Side-chain changes in a minibinder against a Streptomyces MerR family transcriptional regulator

The target is a MerR family transcriptional regulator from Streptomyces: MEELAGLAGITVRTLRFYRERKLIPPPRREGRIAWYDDHHLARLRTISALLERGHTLNGIAELAEAFDNGRDVGELLGLDAPTEEEPVRLTPEELAARFEGEVTPENLAAALDLGYLGTDGDEIVHISSRLLDVSSALVREGIPLAEVLAAGKQVREHADALAELFRSLVLRHAPEEDLQRLRPLARSVVEAELSLALDRHLRKQD

The starting minibinder: SEEIEEARRLAEEASRGNSEAFAQFARLIRENEGASEETQAELADITLDAKDKRREYLMSRMLEVWAEQQ

Folding the sequences together gives this model.
């Protein structure tokens, strides 16, 4: 570690931090000995160059994850990857009208941070018509859009953990192509458990 | 280089929702994973800049509507 950090022009503490953030691939291990190579050094020099150009560590981490997992970098730019969600195209005026004065600069930034919004030519694209519809419905019930988006961020974090749990469980017992076939079972389990949790929590009196 | 300039063009179009430009940009990035450290840093720089430009473009479109409603 110390030699690699020296060659890259960073501290050992910084190198350890980058490793913990998964900005570089793991070392090859032989027992308790960790081996780093020229690929690690090249990655560290790239990270340093991007930081010098003013990019954030979070943005660099997103890019590193996409490369390391073979995902399309177009996902970082917007609506390149299809999902099972049905997207919806709106003009800026239509999007604003759905939320009647609540598409403020702050709320727009929050929606963008969640990755909900993209563009297709002159139109705005929301990645999920049903998330858009639900968000609109919650606002019509009197919940401020800012609170809907903040709750949505927390829901996203739980959904990501559930998706990773499902992926890990299936891959221990089946090949990767079975993930798509078994996806409805994961959805059904999560839906049922949420239903049961709502019954437990909405019946609380304090 | 010629590839860097093409990457910049494709990234600009992709940041505005051009799906063909997205595909071409992604292919160009993958084809250059074995390129020099300098080339990879340039392509990463272009990618992150395009992400920022997409956000800025979308923000400006929606802020115009917001301003008109005030």
């Amino acid at each position: 570690m110390e030699e690699l950090a020296g060659l890259a022009g960073i501290t050992v503490r910084t190198l350890r931090f980058y490793r913990e953030r998964k900005l570089i691939p793991p070392p090859r291990r032989e027992g308790r000995i960790a081996w780093y190579d020229d690929h690690h050094l090249a990655r560290l020099r790239t990270i340093s160059a991007l930081l010098e150009r003013g990019h954030t560590l979070n943005g660099i981490a997103e890019l590193a994850e996409a490369f390391d997992n073979g995902r399309d970098v177009g996902e970082l730019l917007g609506l390149d990857a299809p999902t099972e969600e049905e997207p919806v195209r709106l003009t800026p005026e239509e999007l604003a009208a759905r939320f009647e004065g609540e598409v403020t600069p702050e709320n727009l930034a929050a929606a963008l941070d969640l990755g909900y919004l993209g563009t297709d030519g002159d139109e705005i694209v929301h990645i999920s018509s049903r998330l858009l519809d639900v968000s609109s419905a919650l606002v019509r019930e009197g919940i401020p859009l800012a609170e809907v988006l903040a709750a949505g961020k927390q829901v996203r974090e739980h959904a990501d953990a559930l998706a990773e749990l499902f992926r890990s469980l299936v891959l221990r017992h089946a090949p990767e192509e079975d993930l798509q076939r078994l996806r409805p079972l994961a959805r059904s389990v999560v839906e049922a458990e949420l239903s049961l949790a709502l019954d437990r929590h909405l019946r609380k009196q304090d | 280089s010629e590839e860097i300039e093409e990457a910049r063009r494709l990234a600009e179009e992709a940041s505005r929702g051009n799906s063909e430009a997205f595909a071409q940009f992604a292919r160009l990035i993958r084809e250059n994973e074995g390129a020099s450290e300098e080339t990879q840093a340039e392509l990463a720089d272009i990618t992150l800049d395009a992400k920022d430009k997409r956000r800025e473009y979308l923000m400006s479109r929606m802020l115009e509507v917001w301003a008109e409603q005030q």

Every structure and outcome here is a model's prediction, and none comes from an experiment.

1. Does changing binder Phe22 to Leu do anything to binding at all? Yes, it strengthens predicted binding, and this mutant becomes the running best. In helix 2, leucine keeps the contact with target Leu77 and trades Asp80 for Leu79, plausibly a better partner for a nonpolar side chain. Nearby hydrogen bonds also shift, with binder Ser19 now reaching target Asp120.

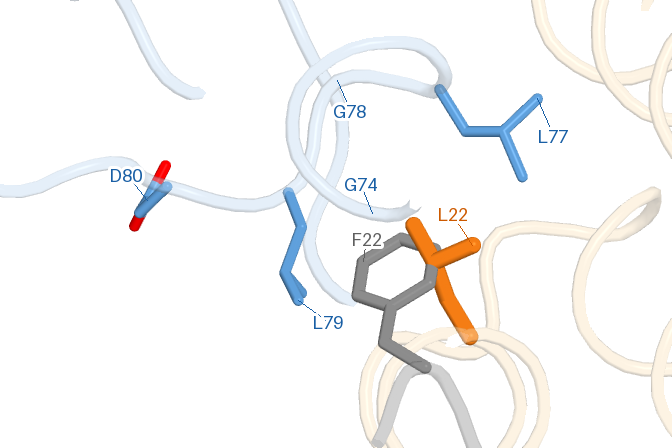
Phe22 to Leu near target Leu77, Leu79 and Asp80, with the old side chain gray, the new one orange and target residues blue. In every panel, a dashed line is a polar contact in that particular model; the text follows the consensus of the predictions, so the two can differ.

2. Does the Leu63 to Arg mutant bind the target less well than the running best? Yes, it is predicted to bind less well. The binder's leucine, in helix 3, rests against target Pro105, while arginine finds no lasting partner. That small hydrophobic contact appears to matter.

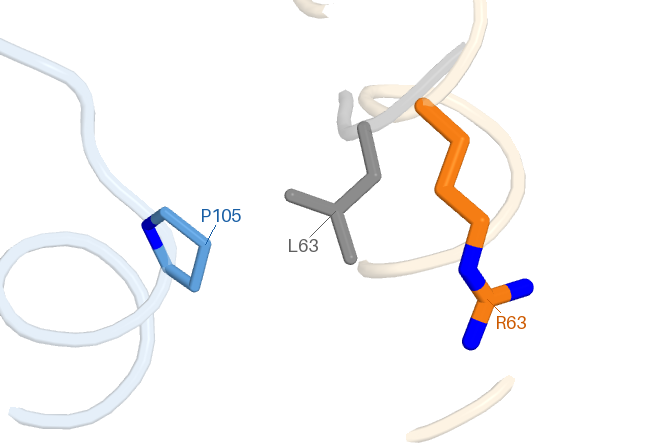
Leu63 to Arg, shown with target Pro105.

3. Does changing binder Leu58 to Asn raise, lower or preserve binding? It lowers computed binding. This helix 3 leucine nestles among target Leu108, Leu112, Leu117, Gly118, Thr119 and Ile124. Asparagine keeps only Leu112 and Thr119, and its new hydrogen bonds to Thr119 apparently cannot repay the lost hydrophobic packing.

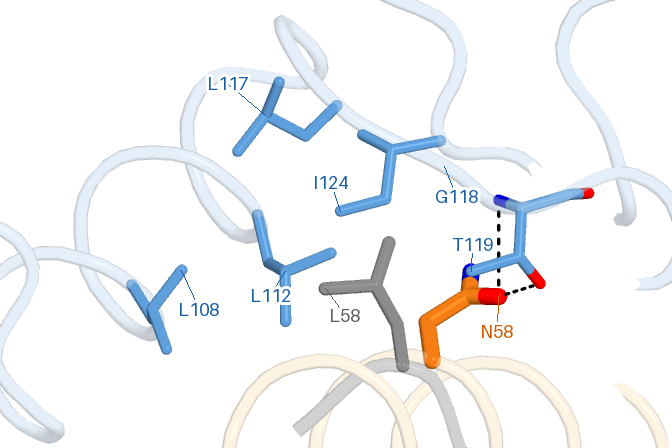
Leu58 to Asn among target Leu108, Leu112, Leu117, Thr119 and Ile124.

4. Is Glu33 to Arg likely to make the binder stickier? No, predicted binding is about the same, so the change is left behind. The glutamate, in a binder loop, has no regular partner on the target. Arginine touches target Phe67 and hydrogen-bonds to its backbone, but pinning down a flexible side chain may cost as much as it earns.

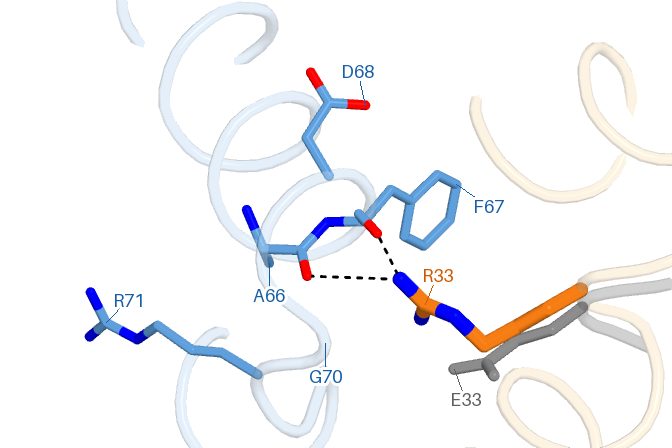
Glu33 to Arg near target Phe67 and Asp68.

5. Does changing binder Leu58 to Tyr affect binding at all? Yes, it weakens binding in the model. Like asparagine, tyrosine hydrogen-bonds to the backbone of target Thr119 but loses Leu108, Leu117 and Ile124. With both a small amide and a large ring falling short, the pocket seems to prefer leucine's branched, nonpolar shape.

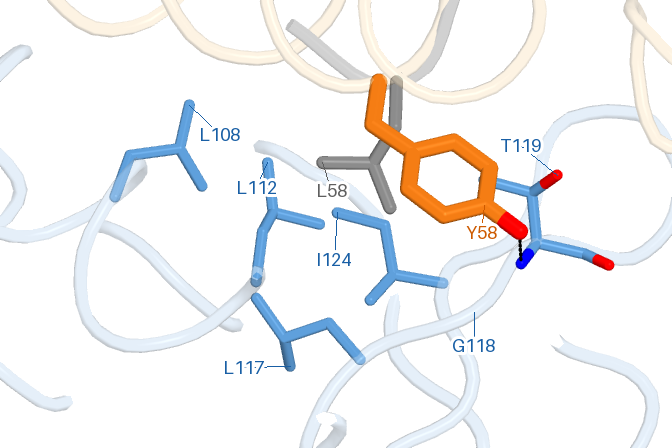
Leu58 to Tyr with target Leu108, Leu112, Leu117, Thr119 and Ile124.

6. Does the Leu48 to Glu mutant bind less well than the running best? Yes, far less well by prediction. The binder's leucine, in helix 3, lies against target Leu50, His55, Gly59, Ile60 and Leu63. The mutant cannot be placed reliably, so its contacts are unknown, but burying a charge in this largely nonpolar pocket is probably costly.

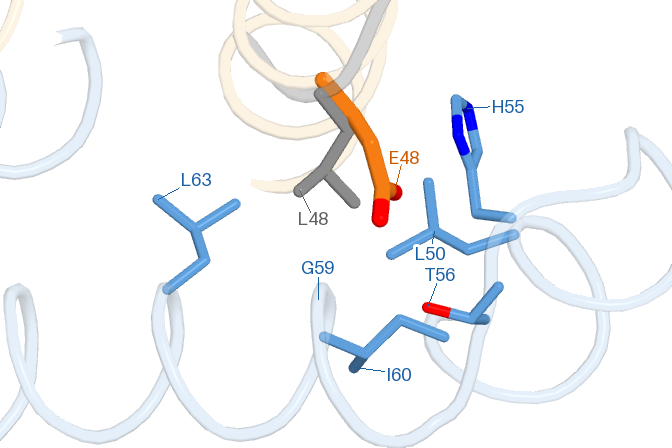
Leu48 to Glu, laid onto the earlier design's pose, with target Leu50, His55, Ile60 and Leu63.

7. Does changing binder Arg55 to Ser raise, lower or preserve binding? It lowers predicted binding sharply. From helix 3, arginine lies along target Leu112 and forms a salt bridge with Asp113. Serine loses the bridge and only grazes Leu112, so both length and charge may count. The hydrogen bond from binder Ser19 to target Asp120 also disappears.

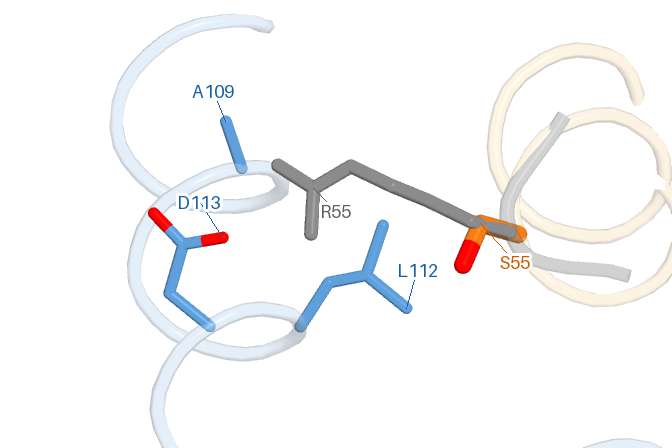
Arg55 to Ser beside target Ala109, Leu112 and Asp113.

8. Is Leu48 to Val likely to make the binder stickier? No, it is expected to be less sticky. Of the pocket's residues, valine touches only target His55. Being nonpolar seems insufficient here without leucine's reach.

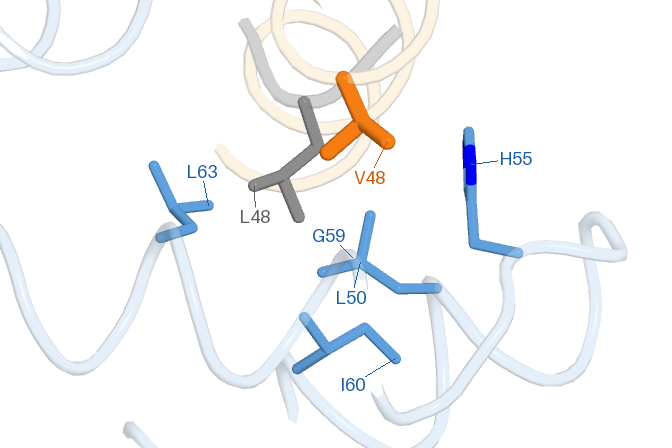
Leu48 to Val with target Leu50, His55, Gly59, Ile60 and Leu63.

9. Does changing binder Glu37 to Asn do anything to binding? Not really, it is predicted to be neutral and is not kept. Either side chain, early in helix 3, touches target Ala42, suggesting that the negative charge contributes little.

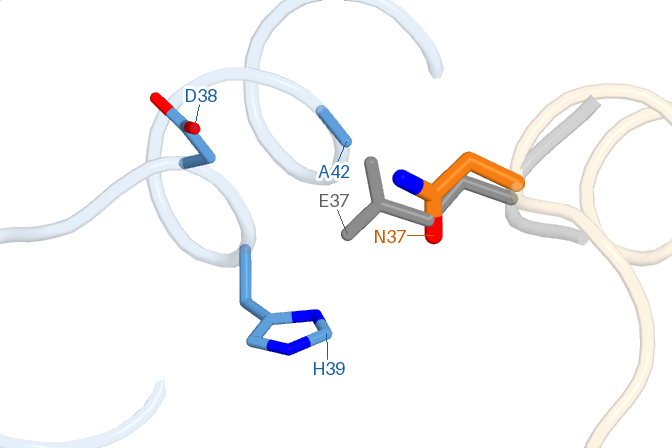
Glu37 to Asn near target Asp38, His39 and Ala42.

10. Does the Ser19 to Asn mutant bind less well than the running best? No, it is predicted to bind better and takes over as the running best. In binder helix 2, asparagine retains serine's hydrogen bond to target Asp120, adds one to the Thr119 backbone, and sits against Leu79 and Asp120. The longer amide probably helps by bridging these neighbors, even though binder Leu58 loses touch with target Thr119.

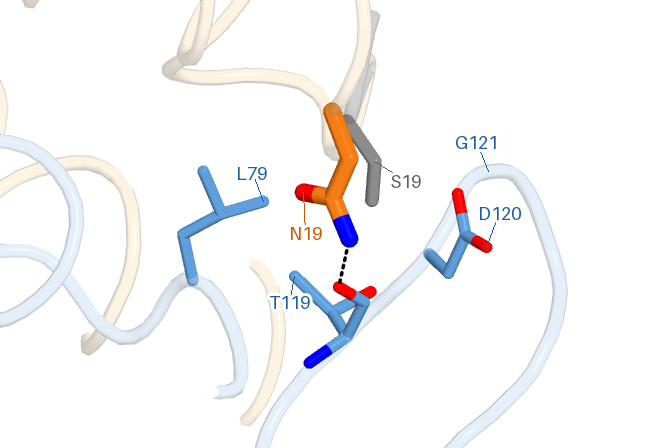
Ser19 to Asn with target Leu79, Thr119, Asp120 and Gly121.

11. Does changing binder Met59 to Glu raise, lower or preserve binding? It raises modelled binding, and this mutant is the new running best. Both side chains reach from helix 3 to target Leu108 and Leu112, while binder Tyr57 loses its contact with target Thr119. The contacts do not explain the gain.

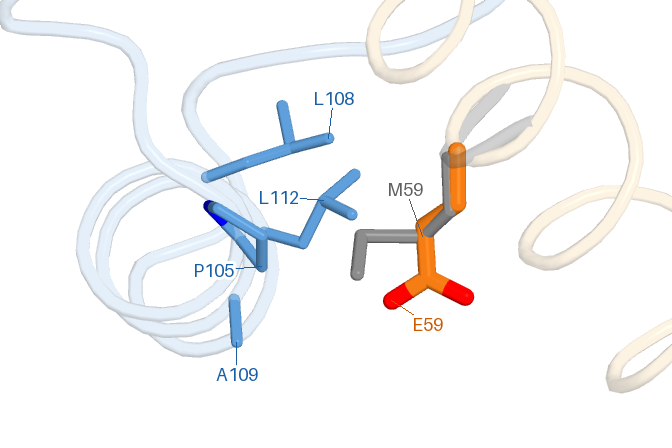
Met59 to Glu beside target Pro105, Leu108, Ala109 and Leu112.

12. Is Leu48 to Asn likely to make the binder stickier? No, it is predicted to be far less sticky, and no dependable bound arrangement emerges. Asparagine is uncharged and close to leucine in size, so polarity alone may be enough to spoil the fit near target Leu50, Ile60 and Leu63.

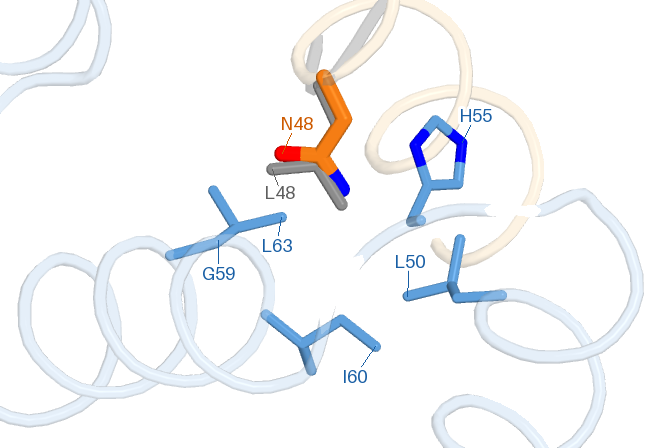
Leu48 to Asn, laid onto the earlier design's pose, with target Leu50, His55, Ile60 and Leu63.

13. Does changing binder Glu37 to Leu make any difference to binding? Not really, computed binding stays about level, and glutamate remains. Leucine meets the same target Ala42 and nothing more, so there seems to be little here for a greasier side chain to exploit.

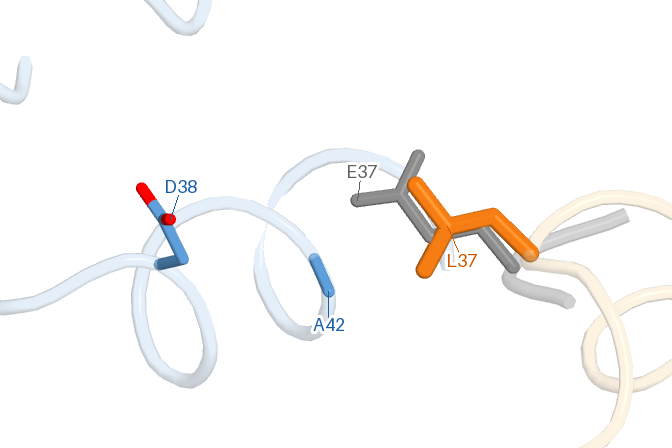
Glu37 to Leu near target Asp38 and Ala42.

14. Does the Leu43 to Phe mutant bind less well than the running best? No, about as well in the model, and the running best stands. Neither side chain at this position in binder helix 3 engages the target consistently. A new contact between binder Thr47 and target Val73 brings no clear benefit.

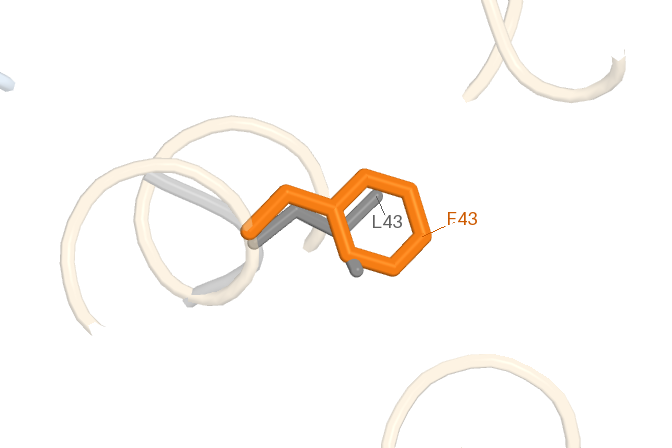
Leu43 to Phe, with no target residue close enough to be drawn.

15. Does changing binder Ala41 to Ile raise, lower or preserve binding? It roughly preserves predicted binding and is not carried forward. Alanine, in helix 3, only brushes target Thr46, Leu50 and Arg53, while isoleucine settles against Thr46 and Ala49. Fuller contact with this patch apparently adds little.

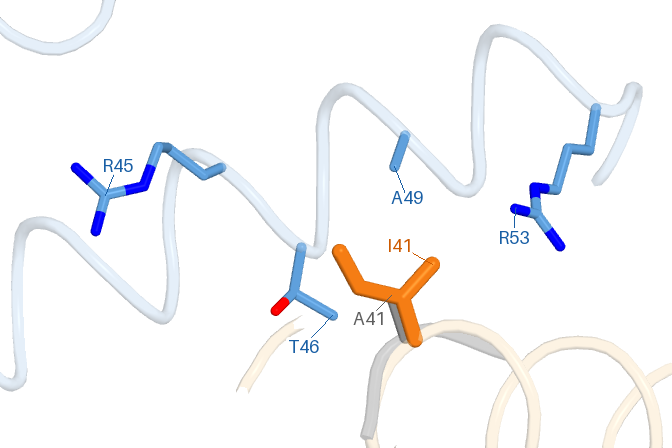
Ala41 to Ile beside target Arg45, Thr46, Ala49 and Arg53.

16. Is Asp45 to Tyr likely to make the binder stickier? No, expected binding is about unchanged, so aspartate stays. In helix 3, it forms a salt bridge with target Arg53 and a hydrogen bond with His55. Tyrosine gives up both bonds but leans against both residues, which may compensate.

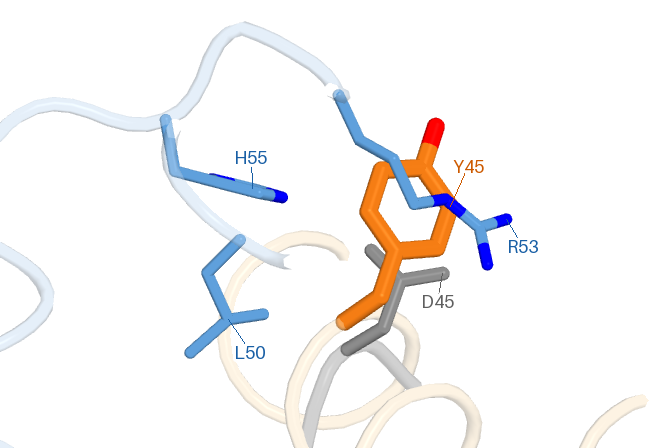
Asp45 to Tyr with target Leu50, Arg53 and His55.

17. Does changing binder Arg55 to Glu do anything to binding? Yes, it weakens predicted binding. Glutamate still touches target Leu112, but the salt bridge gives way to a like charge near Asp113. The drop is milder than serine's, though from a different running best, perhaps because the Leu112 contact survives.

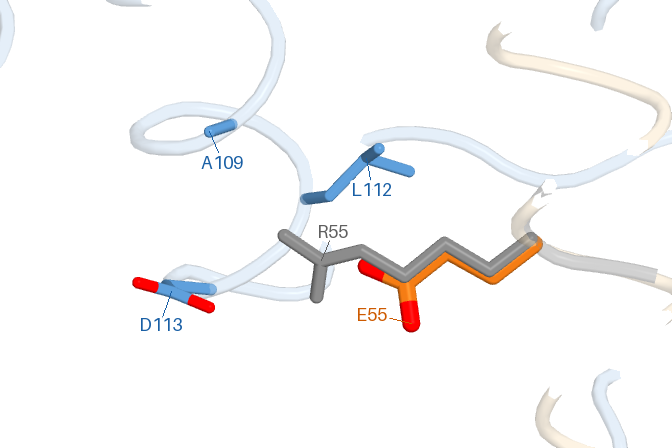
Arg55 to Glu beside target Ala109, Leu112 and Asp113.

The overall best design carries Ser19 to Asn, Phe22 to Leu and Met59 to Glu, and is predicted to bind far better than the start: SEEIEEARRLAEEASRGNNEALAQFARLIRENEGASEETQAELADITLDAKDKRREYLESRMLEVWAEQQ

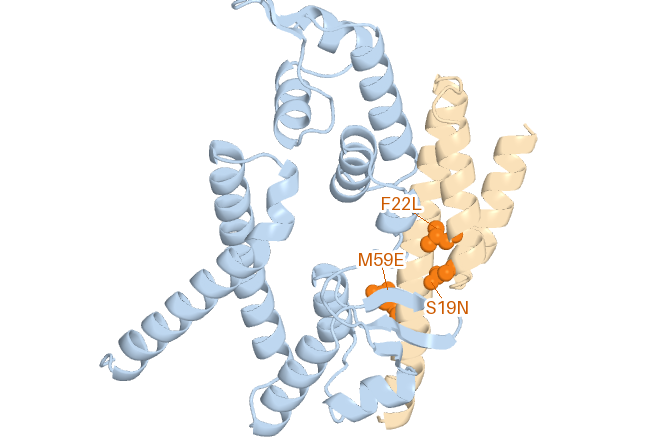
The final complex, with the target pale blue, the binder pale orange and the side chains that differ from the start as orange spheres.

So what does this target want from a binder? The predictions favor leucine anchors along binder helix 3: Leu48 in the pocket lined by target Leu50, Ile60 and Leu63; binder Leu58 among target Leu108, Leu112, Leu117 and Ile124; and binder Leu63 against target Pro105. They also favor a long, positive side chain at binder position 55, spanning target Leu112 and Asp113.

In helix 2, they prefer an amide at position 19 for hydrogen bonds to target Thr119 and Asp120, and leucine at 22 against target Leu77 and Leu79. Glutamate is preferred to methionine at binder position 59, for no evident reason. Binder Met62 also sits in a broad hydrophobic patch, though no mutant tests it.

The predictions argue against polar or shorter side chains at binder position 48, trading packing for hydrogen bonds at 58, removing or reversing the charge at 55, and arginine at 63. Positions 33, 37, 41, 43 and 45 tolerate the changes tried, but even those that add contacts bring no clear gain in predicted binding.